Minibinder design against a Rhizobium DUF982 domain-containing protein

The target was a DUF982 domain-containing protein from Rhizobium, possibly a single domain of it. Its site was a largely helical surface, with nonpolar side chains flanked by charged ones. All structures and outcomes here were computed, and none was tested experimentally.

Target sequence: MNWHRSDNFAPLILVFHGQQKYRQIRSLRQMAEVLIAAWPSFDGEEYLTAAKICLDAHLGTCSVNEARIALIRAAAEANIPVITVVPAICDEQSSIVEGGASLVKGVHSA

Starting binder, 74 residues: MKKERSEKRKILIKVIKEVRDIYAESKSIDSREKAIEYVEKKAEKVRDKFGDEEAKEVFIAFLEILLDIVIDKA

Structure prediction before any mutation:
Amino acid sequence: MNWHRSDNFAPLILVFHGQQKYRQIRSLRQMAEVLIAAWPSFDGEEYLTAAKICLDAHLGTCSVNEARIALIRAAAEANIPVITVVPAICDEQSSIVEGGASLVKGVHSA
Amino acid sequence: MKKERSEKRKILIKVIKEVRDIYAESKSIDSREKAIEYVEKKAEKVRDKFGDEEAKEVFIAFLEILLDIVIDKA
């Protein structure tokens, strides 16, 4: 089993406490790394759900988008700010997010 | 029952805690090959602690992710 291109999703930027560390998460590997190495707790319900879904997506039993959504919920639970990059349906996303561009298309958060 | 949900949550917490401990210890190993060997050896001992087959499967899957992280960082 290997991590490869099928494990990518639309980027997230998590702003971890201390030093203002920004971590861009765009793959299941990066998601798993922050859940293992950087998360402030290990007993939150959304955190545990994200960890489980990350594994399930890696094993192919659920979608990587489900893992991305679960990570966003876990970050909210832990009070970790998330900057979401919303892929343009056509060609609007020419550059980086300029402060919380996730407000558009709230229906995609489900 | 809610007991089952609580038990699965406790199992997941234990699995994640063990994985995080193994990761933390593996960071002190400079050799990639030795870090992998450490993770694999430690994982066998920890796997035997889990009595639930689901817990073992979750642990093994996290271990595979951990090994990928160690390979990239060591």
């Amino acid at each position: 089993m290997n991590w490869h291109r099928s494990d990518n999703f639309a980027p997230l930027i998590l702003v971890f406490h201390g030093q203002q560390k920004y971590r861009q998460i765009r793959s299941l590997r990066q998601m798993a790394e922050v859940l293992i190495a950087a998360w402030p707790s290990f007993d939150g319900e959304e955190y545990l759900t994200a960890a489980k879904i990350c594994l399930d997506a890696h094993l192919g039993t659920c979608s990587v988008n489900e893992a991305r959504i679960a990570l966003i919920r876990a970050a909210a639970e832990a009070n970790i700010p998330v900057i979401t990059v919303v892929p343009a349906i056509c060609d609007e996303q020419s550059s980086i997010v300029e402060g919380g561009a996730s407000l558009v298309k709230g229906v995609h958060s489900a | 029952m809610k007991k089952e949900r609580s038990e699965k949550r406790k199992i997941l917490i234990k699995v994640i805690k063990e994985v995080r401990d193994i990761y933390a210890e593996s960071k002190s190993i400079d050799s990639r090959e030795k870090a992998i060997e450490y993770v694999e050896k430690k994982a066998e001992k920890v796997r035997d602690k889990f009595g639930d087959e689901e817990a073992k499967e979750v642990f093994i899957a996290f271990l595979e992710i951990l090994l990928d992280i160690v390979i990239d960082k060591a």

The binder's first helix lay across target I36, F42, Y47 and L48, and its third ran past target L55, A32 and R29. Each candidate was made from, and compared with, the best design so far, called the parent. Changes are always in the binder, and the residues they touch are the target's.

The first candidate was R20D+Y23F+E54G+A61D. R20 had hydrogen-bonded to Y47 and the backbone of I36, W39 and S41; Y23 lay on I36 and A37, A61 on L55, and E54 had no lasting contact. Placed in the parent, these changes shifted predicted binding very unfavorably. No reliable pose emerged, perhaps because aspartate cannot donate arginine's hydrogen bonds.

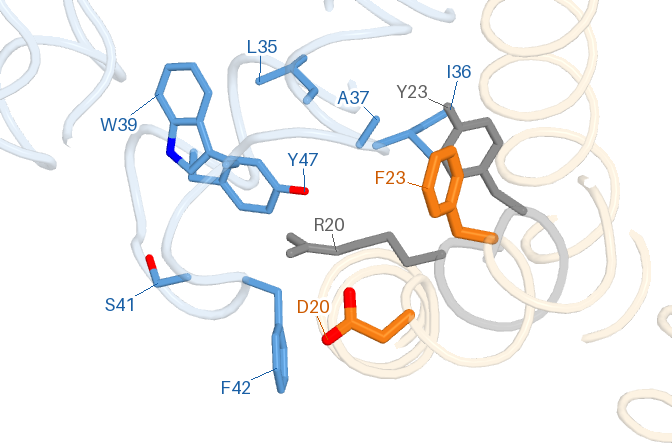
R20D+Y23F overlaid on the parent's pose near target I36, W39 and Y47, with old side chains gray, new ones orange and target residues blue. Each close-up shows one of several predicted models, with close polar atoms joined by dashes; some don't hold up in repeat predictions, and the text doesn't count them.

R5M+I16M replaced a salt bridge to E45 and a side chain resting on Y47. The modelled grip on the target tightened, and this became the parent. M5 made no lasting contact, but M16 reached I36, F42, Y47 and A51, and binder Y23 gained a hydrogen bond to E33. Flexible methionine probably filled this nonpolar hollow better, though it was not tested alone.

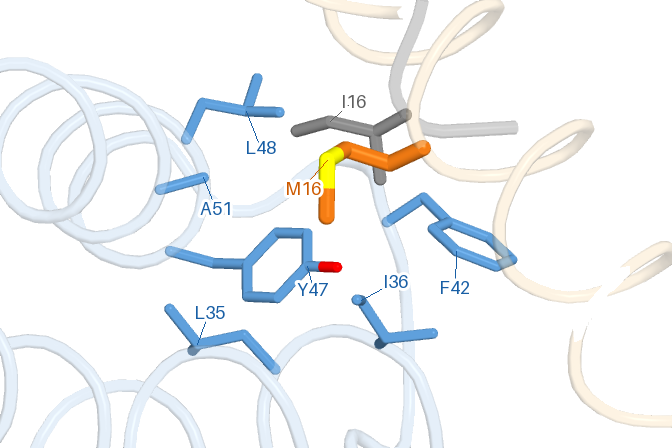
I16M among target I36, F42, Y47 and A51.

R9L+F59T altered R9, which touched L48 and hydrogen-bonded to the D43 backbone, and F59, which had no regular partner. The binder was predicted to hold the target less firmly. L9 lay against E45 and L48, while binder M16 lost F42 and binder Y23 its bond to E33. Those losses, or a greasy group beside an acid, may explain it.

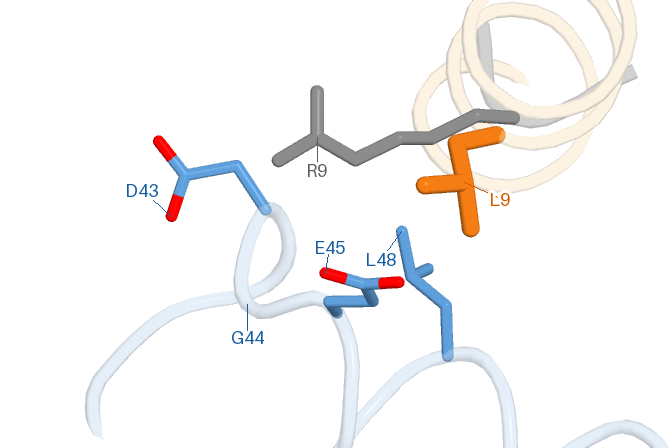
R9L beside target D43, E45 and L48.

M16F+Y23I changed the methionine in the hollow and the tyrosine bonded to E33. The pair sharply weakened predicted affinity, leaving no dependable pose. A rigid ring may not fit the hollow, and isoleucine lacks tyrosine's hydroxyl.

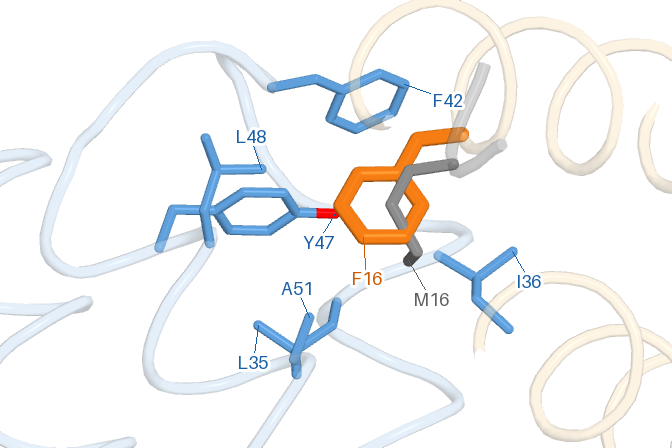
M16F near target I36, F42 and Y47.

R20V+I65D replaced the arginine bonded to the I36 and W39 backbone and an isoleucine against W3 and A32. Computed binding shifted strongly for the worse, with no settled pose. Removing hydrogen bonds while putting a charge against nonpolar surface was the likely cost.

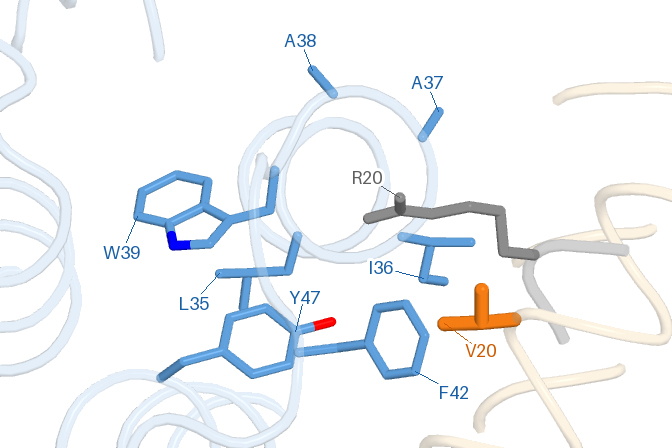
R20V near target I36, W39 and F42.

L12Y+D72E altered contacts with L48 and R29, respectively. The predicted grip neither tightened nor loosened appreciably, so the parent stayed. Y12 moved onto A51 and K52, and E72 kept the salt bridge to R29, apparently an even exchange.

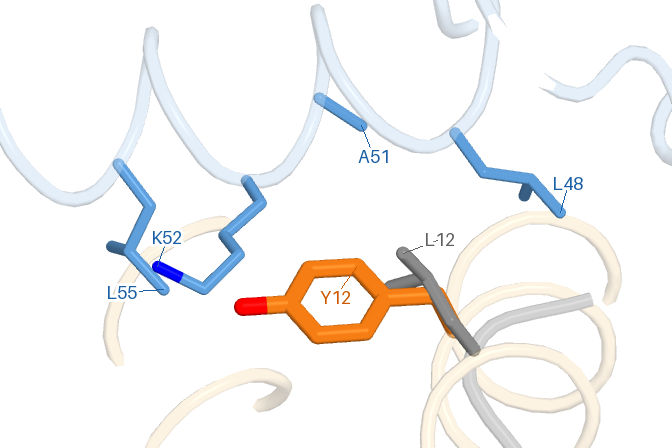
L12Y beside target L48, A51 and K52.

R20F+E64K+I65R+L66M changed the backbone-bonding arginine, E64 grazing M1 and W3, I65 on W3 and A32, and L66 on I36. The modelled binder held the target far less firmly and found no reliable pose. Phenylalanine offers no side-chain hydrogen bonds, and R65 may have been unsuited to nonpolar neighbors.

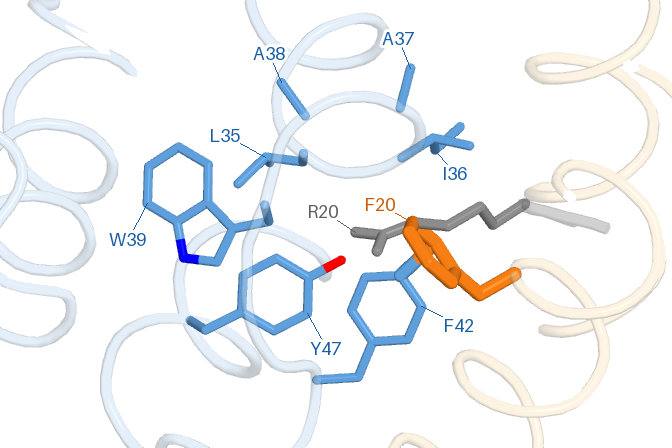
R20F near target I36, W39 and F42.

L12G+M16D+I65T+I69L changed residues lying on L48, in the hollow, on W3 and A32, and on R29 and E33, respectively. Predicted affinity fell steeply, and the pose became uncertain. The set stripped away much nonpolar surface and probably forced an acid into the hollow.

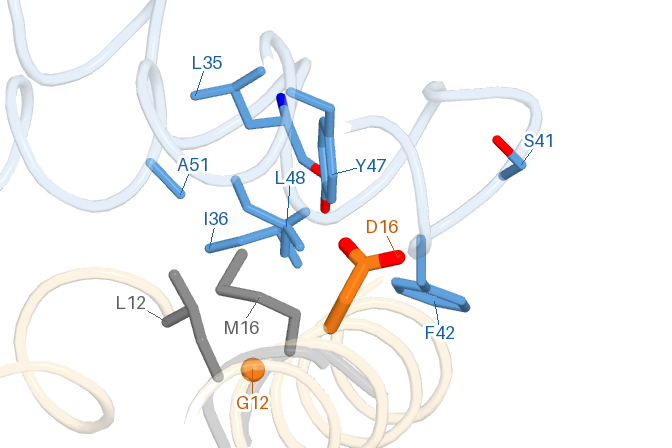
M16D+L12G overlaid on the parent's pose near target F42, Y47 and L48.

R9I+R20T+Y23L+I69Y replaced residues hydrogen-bonded to D43, to I36 and W39, and to E33, plus the isoleucine on R29 and E33. In the parent, they moved computed binding very unfavorably. No trustworthy pose remained, plausibly because so much polar anchoring went at once.

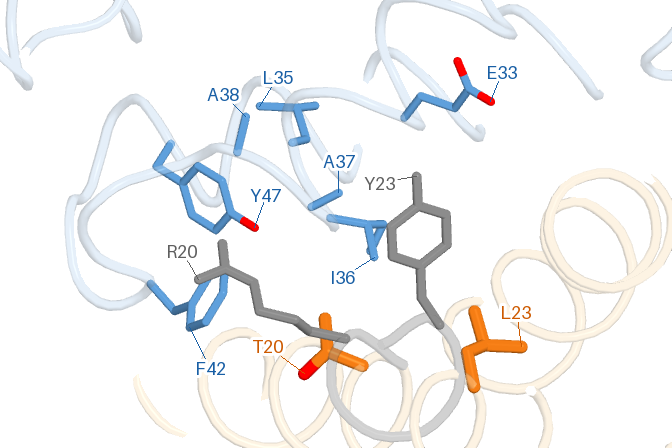
R20T+Y23L near target E33, I36 and A37.

V58T+A61G+E64K+I69L altered V58 and A61 on L55, E64 brushing M1 and W3, and I69 on R29 and E33. The predicted grip tightened, making this the parent. T58 and G61 only skimmed L55, K64 had no lasting partner, L69 kept both neighbors, and binder I65 left W3 and A32. These contacts did not explain the gain.

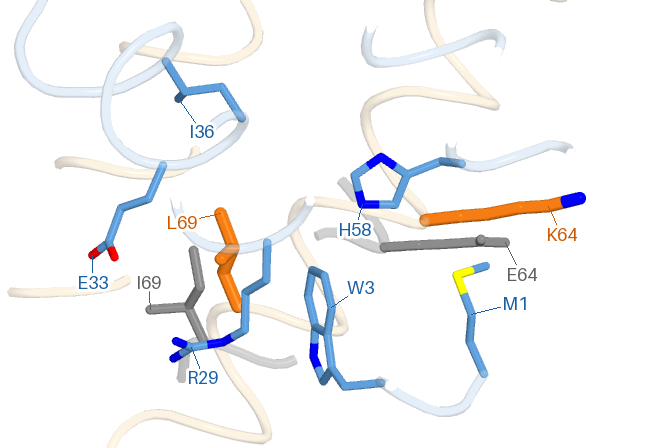
I69L+E64K near target W3, R29 and E33.

V19L+R20V changed a valine on I36 and the arginine bonded to the I36 and W39 backbone. The binder held the target less firmly in the prediction. V20 still touched I36 but made no hydrogen bonds, a likely cause, and L19 hardly reached I36. Binder M16 also lost F42, and binder Y23 its bond to E33.

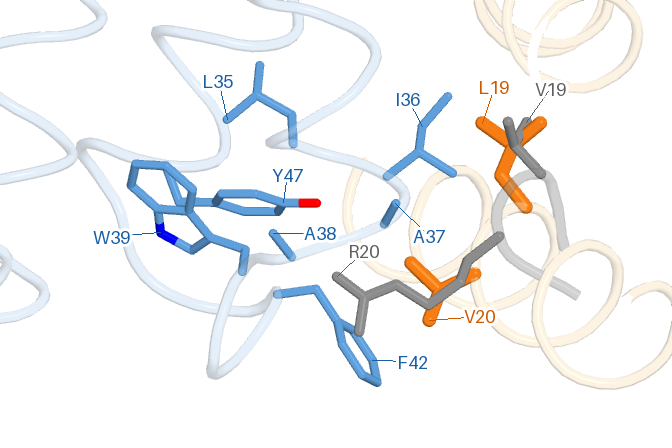
R20V+V19L beside target I36, W39 and F42.

I13V+D72E shortened a side chain on F42, D43 and L48 and lengthened the acid paired with R29. Expected affinity stayed about as it was, as did the parent. V13 retained F42 and L48, while E72 touched R29 without a salt bridge, suggesting that this bridge was dispensable.

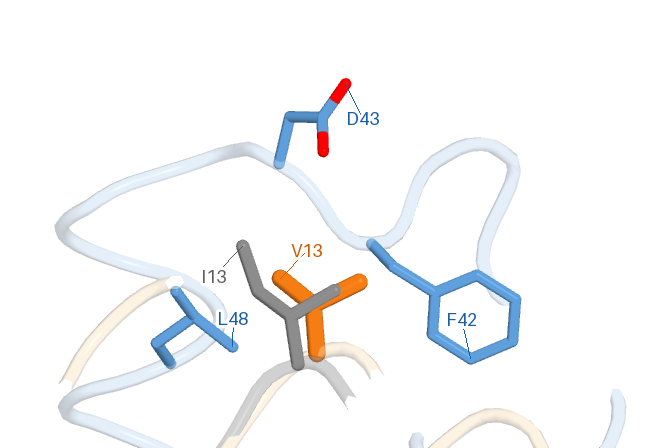
I13V beside target F42, D43 and L48.

R9M+I13L+M16Q+R20M changed R9 on L48, I13 on F42, D43 and L48, M16 on F42 and A51, and the backbone-bonding R20. Modelled binding shifted unfavorably. M9 added E45, L13 kept its partners, and Q16 hydrogen-bonded to Y47. M20 preserved the packing without the backbone bonds, and binder Y23's bond to E33 vanished; Q16 apparently could not compensate.

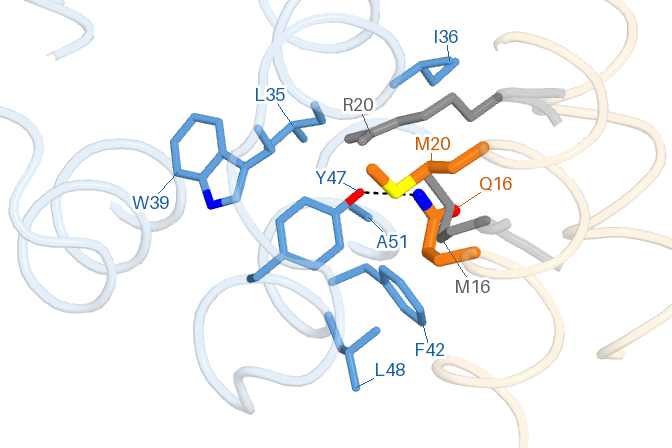
R20M+M16Q near target I36, F42 and Y47.

R9D+L12I altered neighbors that both rested on L48. The computed grip was essentially unchanged, and the parent stood. Both new residues still touched L48, suggesting that position 9 did not need a positive charge.

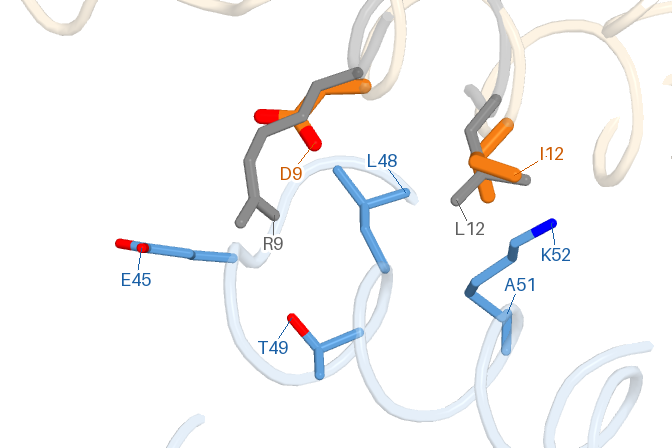
R9D+L12I near target E45 and L48.

R20K+I65V changed the backbone-bonding arginine and I65, now on L55 and H58. The binder was modelled as holding the target less firmly. K20 kept the backbone bonds, V65 moved to W3, A32 and I36, and binder M16 and Y23 lost the F42 contact and E33 bond. Backbone bonding alone therefore seemed insufficient, though either change could have been responsible.

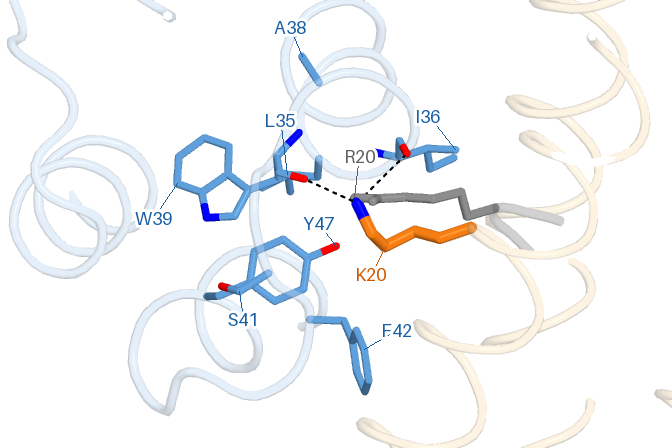
R20K beside target I36, W39 and F42.

M16R+R20A replaced the methionine on F42 and A51 and the arginine on I36, W39 and F42. Predicted affinity weakened greatly, without a credible pose. A charge in the hollow and the missing backbone bonds probably both hurt.

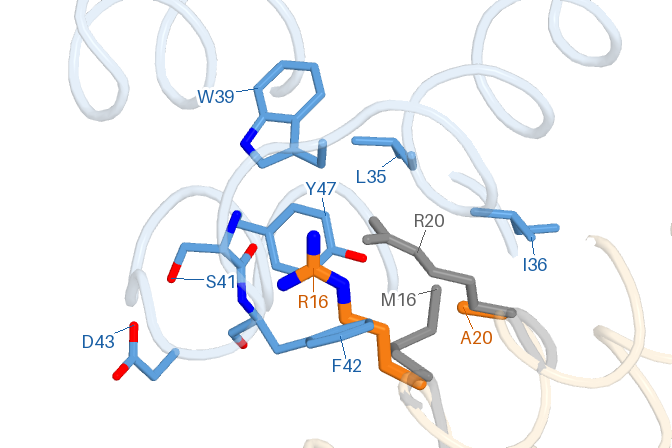
M16R+R20A overlaid on the parent's pose near target I36, F42 and Y47.

E4V+R9Y+L69A+D72E changed E4, which had no regular partner, R9 on L48, L69 on R29 and E33, and D72, paired with R29. Together they shifted predicted binding unfavorably. V4 stayed clear, Y9 added E45, and E72 kept the bridge. A69 no longer reached E33 and binder Y23's bond to it disappeared, perhaps outweighing a new bridge from binder E54 to K52.

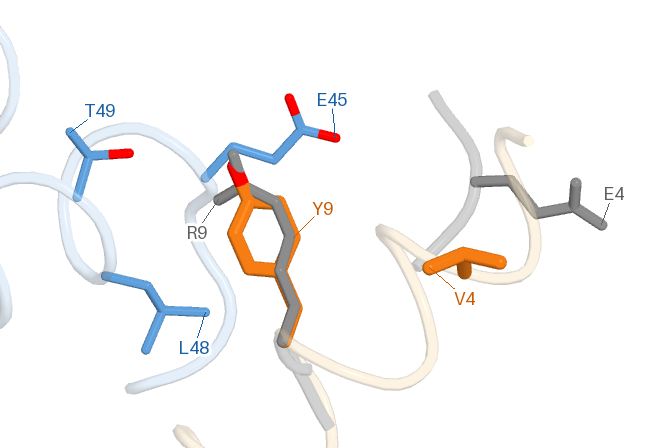
R9Y+E4V near target E45 and L48.

I13M+M16Y changed residues that both lay on F42. The modelled grip loosened greatly. M13 touched D43 and L48, and Y16 touched Y47 and A51, but neither met F42. As with phenylalanine, a ring at 16 may have fitted poorly.

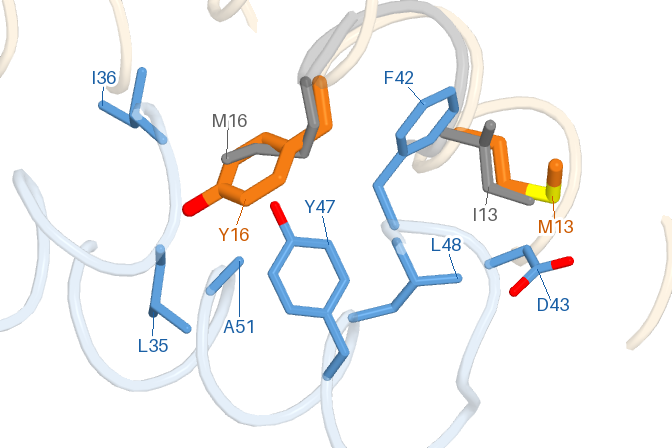
M16Y+I13M near target F42, Y47 and A51.

M5R+L66V altered residues with no lasting target contact. The binder was predicted to hold the target more firmly and became the parent. R5 stayed clear and V66 grazed I36, while binder R20 gained A37, binder T58 settled on L55 and binder E54 bridged to K52. The benefit was probably indirect, through a small adjustment in how the helices sat.

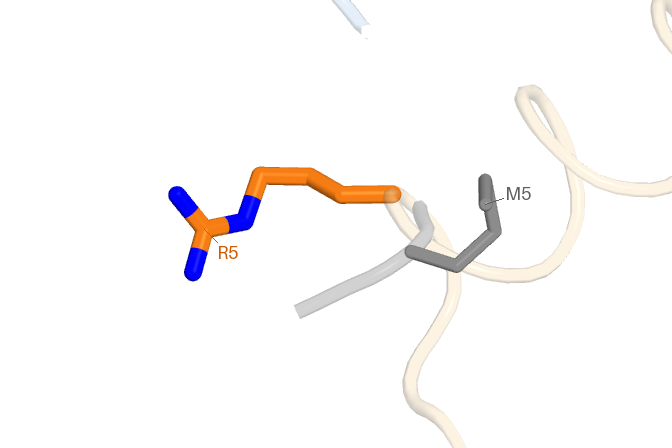
M5R, with the old binder overlaid on the new pose and no target residue close enough to draw.

That candidate was the best overall, carrying I16M+V58T+A61G+E64K+L66V+I69L, with R5 restored. Its predicted binding was far better than the starting design's, and its interface was modelled with confidence.

Final binder: MKKERSEKRKILIKVMKEVRDIYAESKSIDSREKAIEYVEKKAEKVRDKFGDEEAKETFIGFLKIVLDLVIDKA

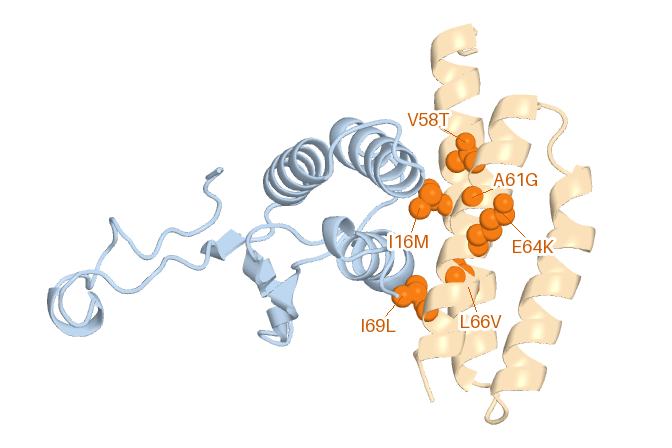
The final complex, with the target pale blue, the binder pale orange and side chains differing from the start as orange spheres.

The predictions favored a nonpolar core edged by hydrogen bonds: flexible methionine at binder position 16 against target F42 and A51, arginine at 20 bonding to the target I36 and W39 backbone, and tyrosine at 23 reaching target E33. Aliphatic residues at binder 13, 65 and 69 covered target F42 and L48, A32 and H58, and R29 and E33, respectively, while binder F62 lay on target I36, A51 and L55. Binder acids at 54, 68 and 72 paired with target K52 and R29, and binder positions 12 and 72 tolerated some variation.

The predictions argued against replacing binder R20 or Y23, against rings or polar groups at 16, charges at 65 and bulky nonpolar residues at 9. Every candidate combined several changes, so these preferences remained inferences.